Target, a bacterial nucleoside 2-deoxyribosyltransferase: MKIYLAGPLFSDSERAWLAGMKRQMEYISPDITVIWPYDLIPRDHPEAHDRRKIFELCRSHLDEVDVLVCVLDGPQVDDGTAWEIGYFYSKYANRLPVIGIRTDFRSAGETEHSVVNAMIECSCSKIVHSSNELLTALAHLSLA

Starting nanobody: EVQLVESGGGLVQAGGSLRLSCVASGITIDDEGHAWYRQPPGNERDWVATIVFDTLIYADSVKGRFTVSRDNAKNTLYLQMNSLEPEDTATYYCWDREENIWGQGTLVTVSS

In silico complex, binder last:
């Protein structure tokens, strides 16, 4: 089962958390592979600064995976993540799952009733609120 | 040399209990990535349970009946199986993620 892991990569803490998530997801089963955009081009490679190359690699890998896992944490969902959700939903959501994870207990801005934007929330097959819930959901998908 | 060895399988009546052991050598049983799988006769290998850091995750078919634990002093992962059913009949395997290795398995047969 091939998983695309989408999420913000701007801070050391965001990258460290996503690296830990990737490892945990791969620990569920020997048959799970996690595609994480941060790993696609080595940081010292000239292409690591080529925005078109990065875009094309990320997009092409979205066409190759069985599951989209997307991190919804933050004051707003990351715009790169939101684009990836929209792309994957428009092409595959009738047969492939989109699993959102939101561990952030803050609401997504100025309304107390709005956790994340409706376009993002309604694009997810399921939204989980912890690493344990995510790992459980993926284990059942891999094994069904 | 890195190795996992399962033991503790056998014949048990329905409603009974067994404890399986997985002894590691050349690697350390820790909290970062170990699992139990089972292969019923004539079927594919099924996931049973995973330990990832302090998170224990169980397949729905075994939740509430099976418990994973470890003993760091013995470098051993355990699967405690209670309220066994005939459908639990399988060869049980221990798996390590870091080395991506399997044990040779231990057979559990549950008679009705």

The site was mostly helical, spanning the target's Arg23 to Pro30 and Asn132 to Ala144. The starting nanobody met the first stretch with Val52, Trp95, Arg97 and Trp102, and the second with Trp47, Thr55 and Ile57. Numbering is sequential along each chain, with no antibody scheme applied.

All structures and binding effects here were computed, and experiments might show otherwise. Each mutant carried swaps in the nanobody and was compared with the baseline, the best design up to that point.

The predicted effect of G33A with T50L, judged against the starting design, was a large improvement. Gly33 in CDR1 had only grazed the target's Tyr27, whereas alanine's methyl group rested against it. In CDR2, Leu50 packed against the target's Ile28, which threonine had hardly reached. Nearby, the nanobody's Val52 shifted from the target's Tyr27 to Leu135, and its Trp47 picked up His140. Better filling of a hydrophobic patch may explain the gain, though neither swap was tested alone. This mutant became the baseline.

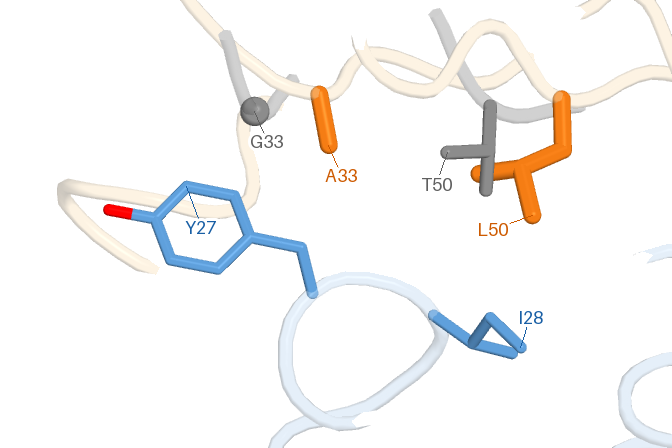
G33A and T50L beside the target's Tyr27 and Ile28, with old side chains in gray, new ones in orange and target residues in blue. Here and below, any dashes link polar atoms that lie close in one sampled model; the text goes by what most predictions agree on, which may be fewer bonds.

Predicted affinity for L50E with F53Q was severely compromised. The model could not place this mutant reliably, so its new contacts were unknown. Leu50 had lain against the target's Ile28, and Phe53 in CDR2 against Arg23, Gln24 and Tyr27. Burying a charge beside isoleucine and giving up a broad aromatic face could each be costly.

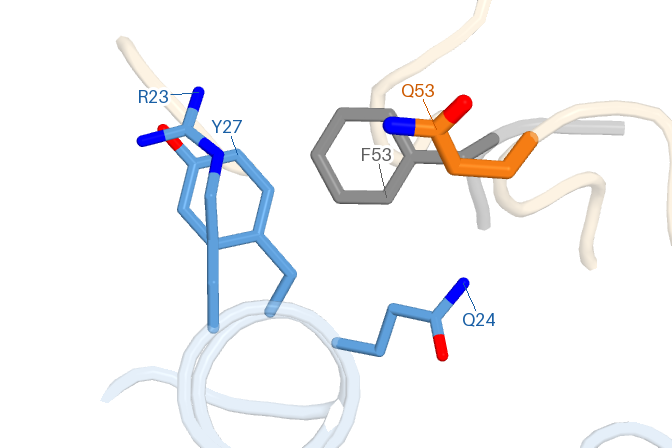
F53Q overlaid on the earlier design's pose, with the target's Arg23, Gln24 and Tyr27.

Versus the baseline, A33P with T55V was predicted to bind about equally well. Pro33 lost alanine's steady contact with the target's Tyr27, while Val55 in CDR2, similar in shape to threonine, still met Asn132 and Leu135. The nanobody's Leu56 backbone gained a hydrogen bond to the target's Asn132, but its Ile57 left Ala139. Gains and losses may have cancelled, and the baseline stayed.

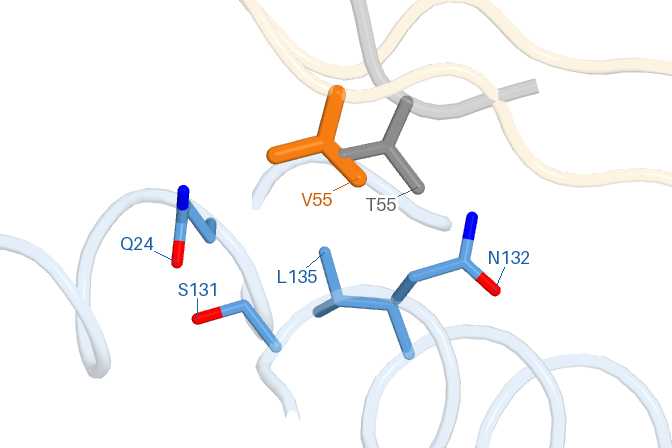
T55V with the target's Gln24, Ser131, Asn132 and Leu135.

For L50T with L56F, binding was expected to be stronger than the baseline's. Restoring Thr50 gave up the packing on the target's Ile28 and left only a glancing touch on Leu143. CDR2 position 56 had no stable target contact as leucine or phenylalanine. The nanobody's Tyr58 gained a backbone hydrogen bond to the target's His140, perhaps through a shift of the loop, but the swapped residues' own contacts did not explain the gain. Leu50 was evidently dispensable, and the new baseline differed from the start by G33A and L56F.

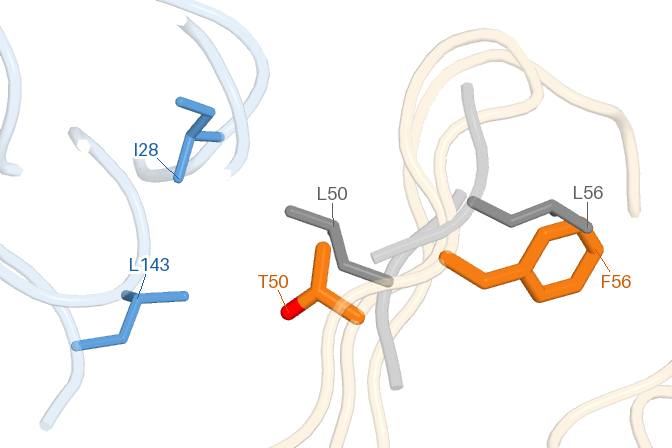
L50T and L56F with the target's Ile28 and Leu143.

My read on E32D with A33L was a probable large loss of affinity. No dependable binding arrangement emerged. Glu32 in CDR1 had formed a salt bridge with the target's Arg23 and leaned on Tyr27. Aspartate keeps the charge but is a methylene shorter, while leucine may have been too bulky for Ala33's place against the same tyrosine.

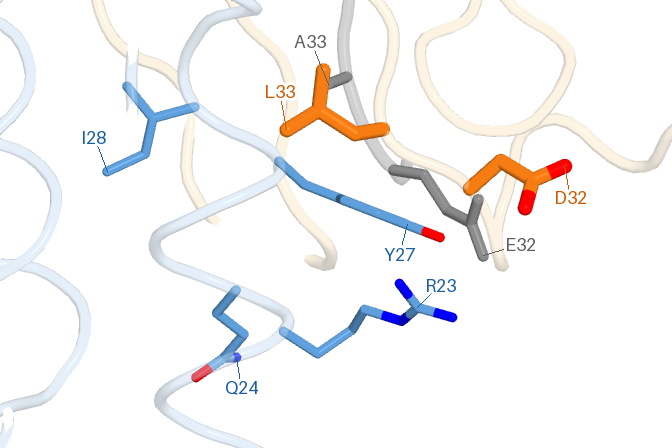
E32D and A33L with the target's Arg23, Gln24, Tyr27 and Ile28.

The computed outcome of T50A with F53Q was a large loss of binding. Placement on the target became uncertain. Thr50 had made little contact, whereas Phe53 had covered the target's Arg23, Gln24 and Tyr27. Both mutants containing F53Q had fared badly, which pointed to the missing ring, although both also changed position 50.

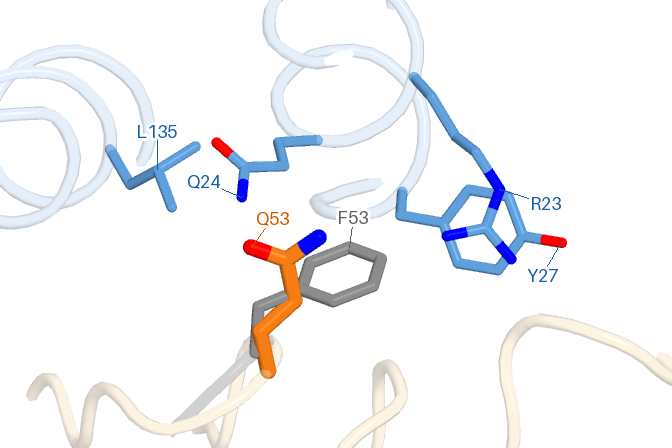
F53Q superimposed on the earlier design's pose, near the target's Arg23, Gln24, Tyr27 and Leu135.

The modelled effect of E32D with H34S was a steep reduction in binding. Asp32 lost glutamate's salt bridge to the target's Arg23 and only brushed Tyr27, suggesting that reach mattered as well as charge. CDR1 position 34 made no lasting target contact before or after, though histidine might have supported the loop's shape.

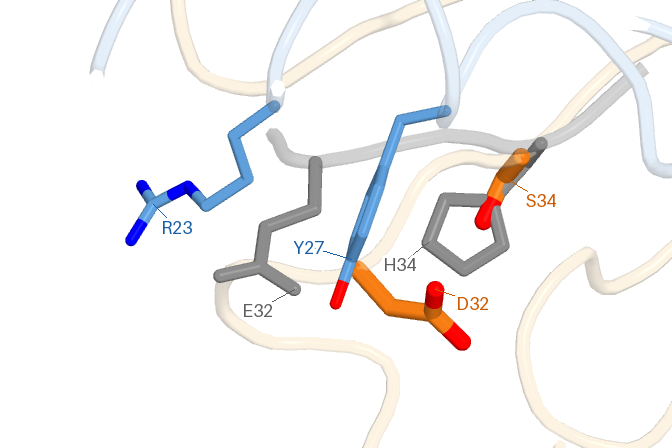
E32D and H34S with the target's Arg23 and Tyr27.

For Y58H with W95Y, predicted affinity was much poorer. The model found no convincing complex. Trp95 in CDR3 had packed against the target's Pro30, and tyrosine offers a smaller ring for proline to rest on. Tyr58 in CDR2 had bonded to the target's His140 through its backbone, which histidine could also do, so any harm from that swap was probably indirect.

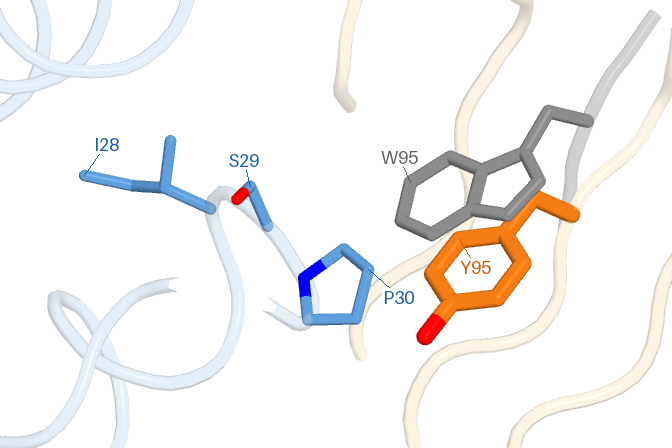
W95Y with the target's Ile28, Ser29 and Pro30.

Against the baseline, V52I with Y58R was predicted to bind far worse. Its position on the target was unresolved. Val52 in CDR2 had touched the target's Tyr27, and isoleucine adds bulk while keeping a branch close to the backbone, which may have fitted poorly. Alternatively, a flexible, charged Arg58 may have unsettled the backbone that bonded to the target's His140.

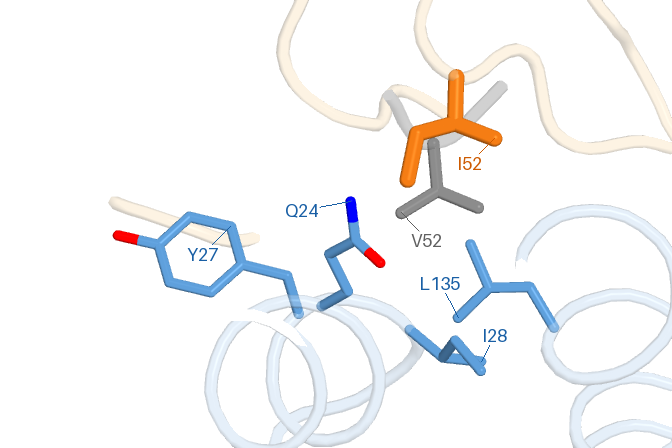
V52I laid over the earlier design's pose, among the target's Gln24, Tyr27, Ile28 and Leu135.

With T55L and A59T, we would expect much weaker binding than the baseline's. No trustworthy pose was obtained. In this baseline Thr55 both packed against and hydrogen-bonded to the target's Asn132. Since valine had been tolerated earlier, leucine's size and shape may have mattered more than the missing hydroxyl. Threonine also added bulk at CDR2 position 59, where alanine had just skimmed the target's His140.

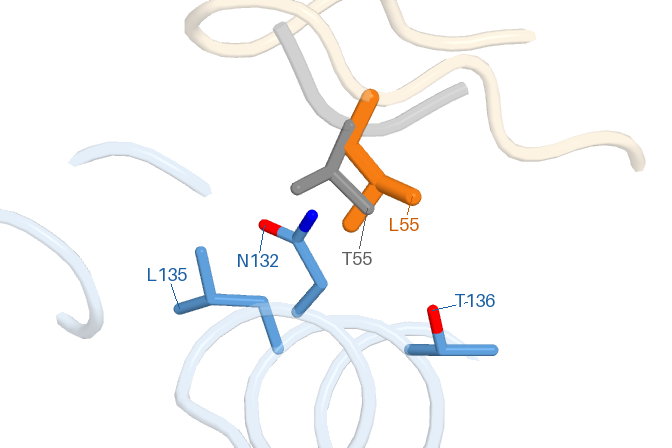
T55L with the target's Asn132, Leu135 and Thr136.

I read I57P with A59D as a likely large drop in affinity. The model did not settle on a binding mode. Ile57 in CDR2 had lain along the target's Leu135, Thr136 and Ala139. Proline would shrink that hydrophobic contact and constrain the backbone just before Tyr58, while Asp59 would bring a charge to the edge of the interface.

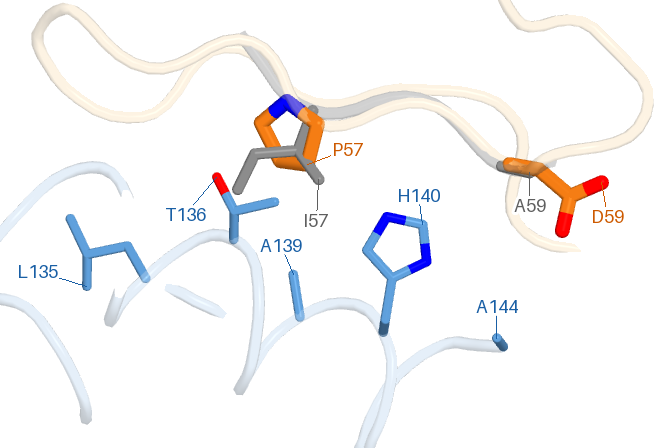
I57P and A59D overlaid on the earlier design's pose, with the target's Leu135, Thr136, Ala139, His140 and Ala144.

The predicted outcome of E32D with I57K was a major loss of binding. The mutant could not be docked with confidence. It shortened the side chain that had reached the target's Arg23 and put a charge where Ile57 had met Leu135, Thr136 and Ala139. Both halves of the site may therefore have suffered.

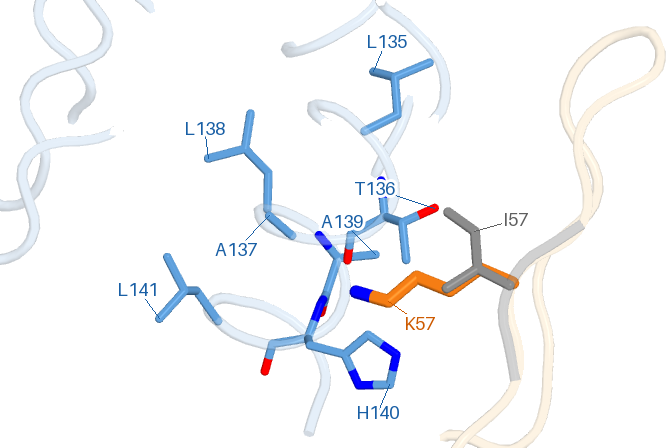
I57K superimposed on the earlier design's pose, along the target's Leu135 to Leu141.

Judged against the baseline, the computed effect of A33G with Y58W was a sharp reduction in binding. No reliable pose came out. Reverting to glycine removed the methyl group that lay against the target's Tyr27, and tryptophan enlarged the residue whose backbone bonded to His140. The result fitted a useful role for Ala33, but every replacement of Tyr58 had also come with a large predicted loss.

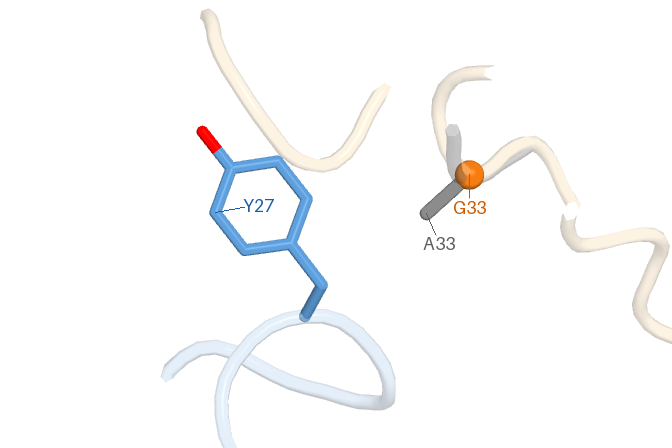
A33G laid over the earlier design's pose, beside the target's Tyr27.

Modelled affinity for I57P with R97H was heavily compromised. The complex was too uncertain to read new contacts from. Arg97 in CDR3 had hydrogen-bonded to the backbone of the target's Glu26 while lying across Tyr27, Ser29 and Pro30. Histidine probably lacked the length to do both, and proline again replaced the isoleucine that had rested on the target's other helix.

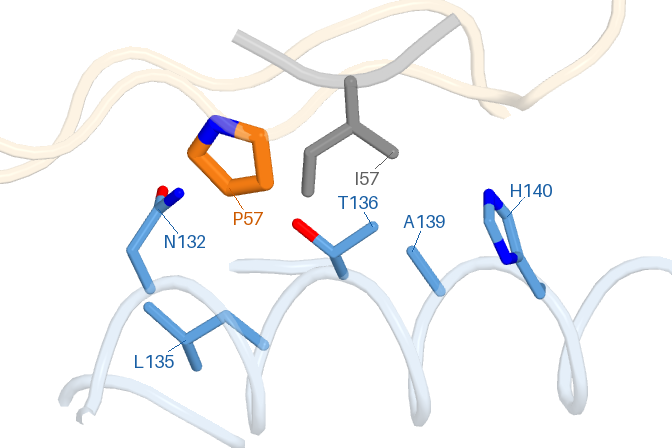
I57P with the target's Asn132, Leu135, Thr136, Ala139 and His140.

Compared with the baseline, E32A with I57T was expected to bind far worse. Its placement was also doubtful. Alanine cannot form Glu32's salt bridge to the target's Arg23. Threonine keeps isoleucine's branching but is smaller and more polar, so it would probably cover the target's Leu135, Thr136 and Ala139 less well.

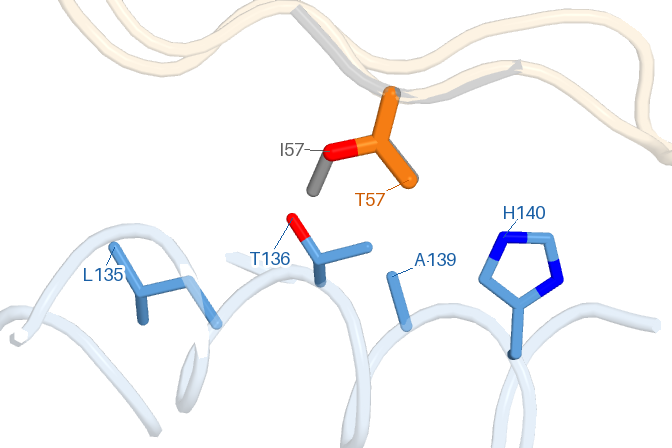
I57T overlaid on the earlier design's pose, with the target's Leu135, Thr136, Ala139 and His140.

For V52L with F56Y, we would expect stronger binding than the baseline's. Val52 had packed only against the target's Tyr27, whereas leucine also reached Ile28 and Leu135, bridging the two stretches of the site. The nanobody's Ile57 gave up its own contact with Leu135. Position 56 still had no steady partner on the target, making Leu52 the likelier contributor, though it was not isolated. Leucine branches farther from the backbone than isoleucine, which may suit this space. Both swaps entered the baseline.

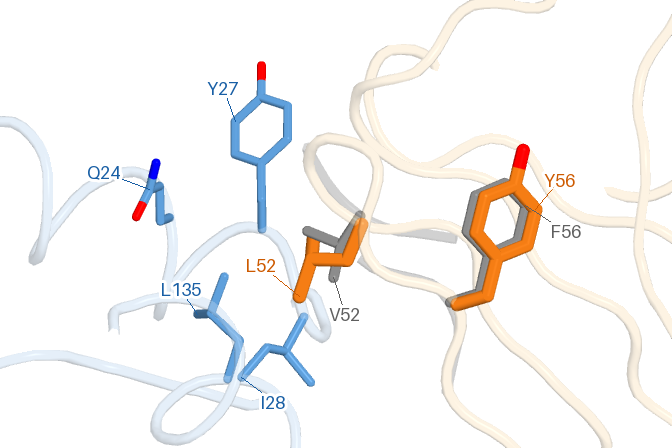
V52L and F56Y with the target's Gln24, Tyr27, Ile28 and Leu135.

My reading of A33Y with T55A was a probable large loss of affinity. The model offered no firm pose. Ala33 only lightly touched the target's Tyr27 in this baseline, but a tyrosine might still have crowded it, as leucine may have earlier. Ala55 lacked both the hydroxyl and the branched shape with which threonine had met the target's Asn132.

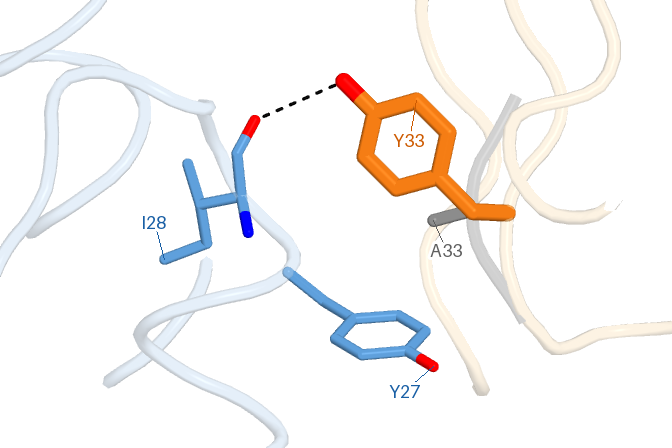
A33Y with the target's Tyr27 and Ile28.

The best design overall was the V52L and F56Y mutant, which differed from the start by G33A, V52L and L56Y. It had a confidently modelled interface and was predicted to bind far better than the starting nanobody.

Final nanobody: EVQLVESGGGLVQAGGSLRLSCVASGITIDDEAHAWYRQPPGNERDWVATILFDTYIYADSVKGRFTVSRDNAKNTLYLQMNSLEPEDTATYYCWDREENIWGQGTLVTVSS

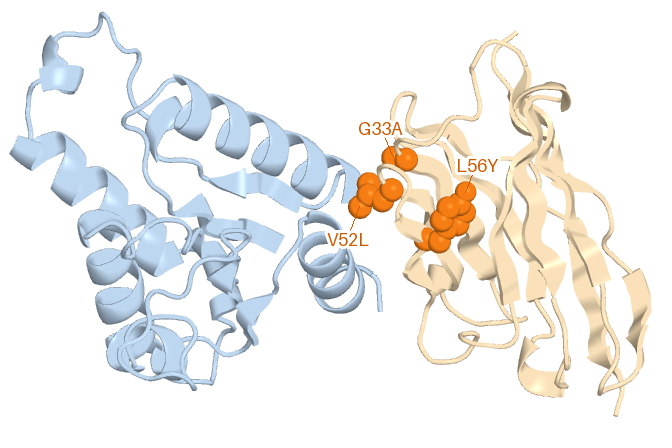
The whole final complex, with the target in pale blue, the nanobody in pale orange and the side chains that differ from the start as orange spheres.

For this target, the predictions favored a hydrophobic core on the binder: leucine at 52 to span the target's Tyr27, Ile28 and Leu135, phenylalanine at 53 against Arg23, Gln24 and Tyr27, and isoleucine at 57 on Thr136 and Ala139. Tryptophans flanked it, with binder position 95 on the target's Pro30 and framework position 47 on His140, Leu143 and Ala144.

At the polar contacts, they favored reach and fit. Binder Glu32 was long enough for the target's Arg23, and binder Arg97 for the backbone of Glu26. A small branched residue at 55 suited the target's Asn132, and tyrosine was best kept at 58, whose backbone bonded to the target's His140. Alanine suited binder positions 33 and 59, threonine sufficed at 50, and an aromatic residue at 56 accompanied predicted gains without steady target contact.

Because the swaps came in pairs, individual causes remain inferences. With that caution, the predictions argued against bulk at 33, a shorter side chain at 32 or 97, smaller or more polar residues at 53 and 95, charge at 50, and any charged, polar or proline replacement at 57.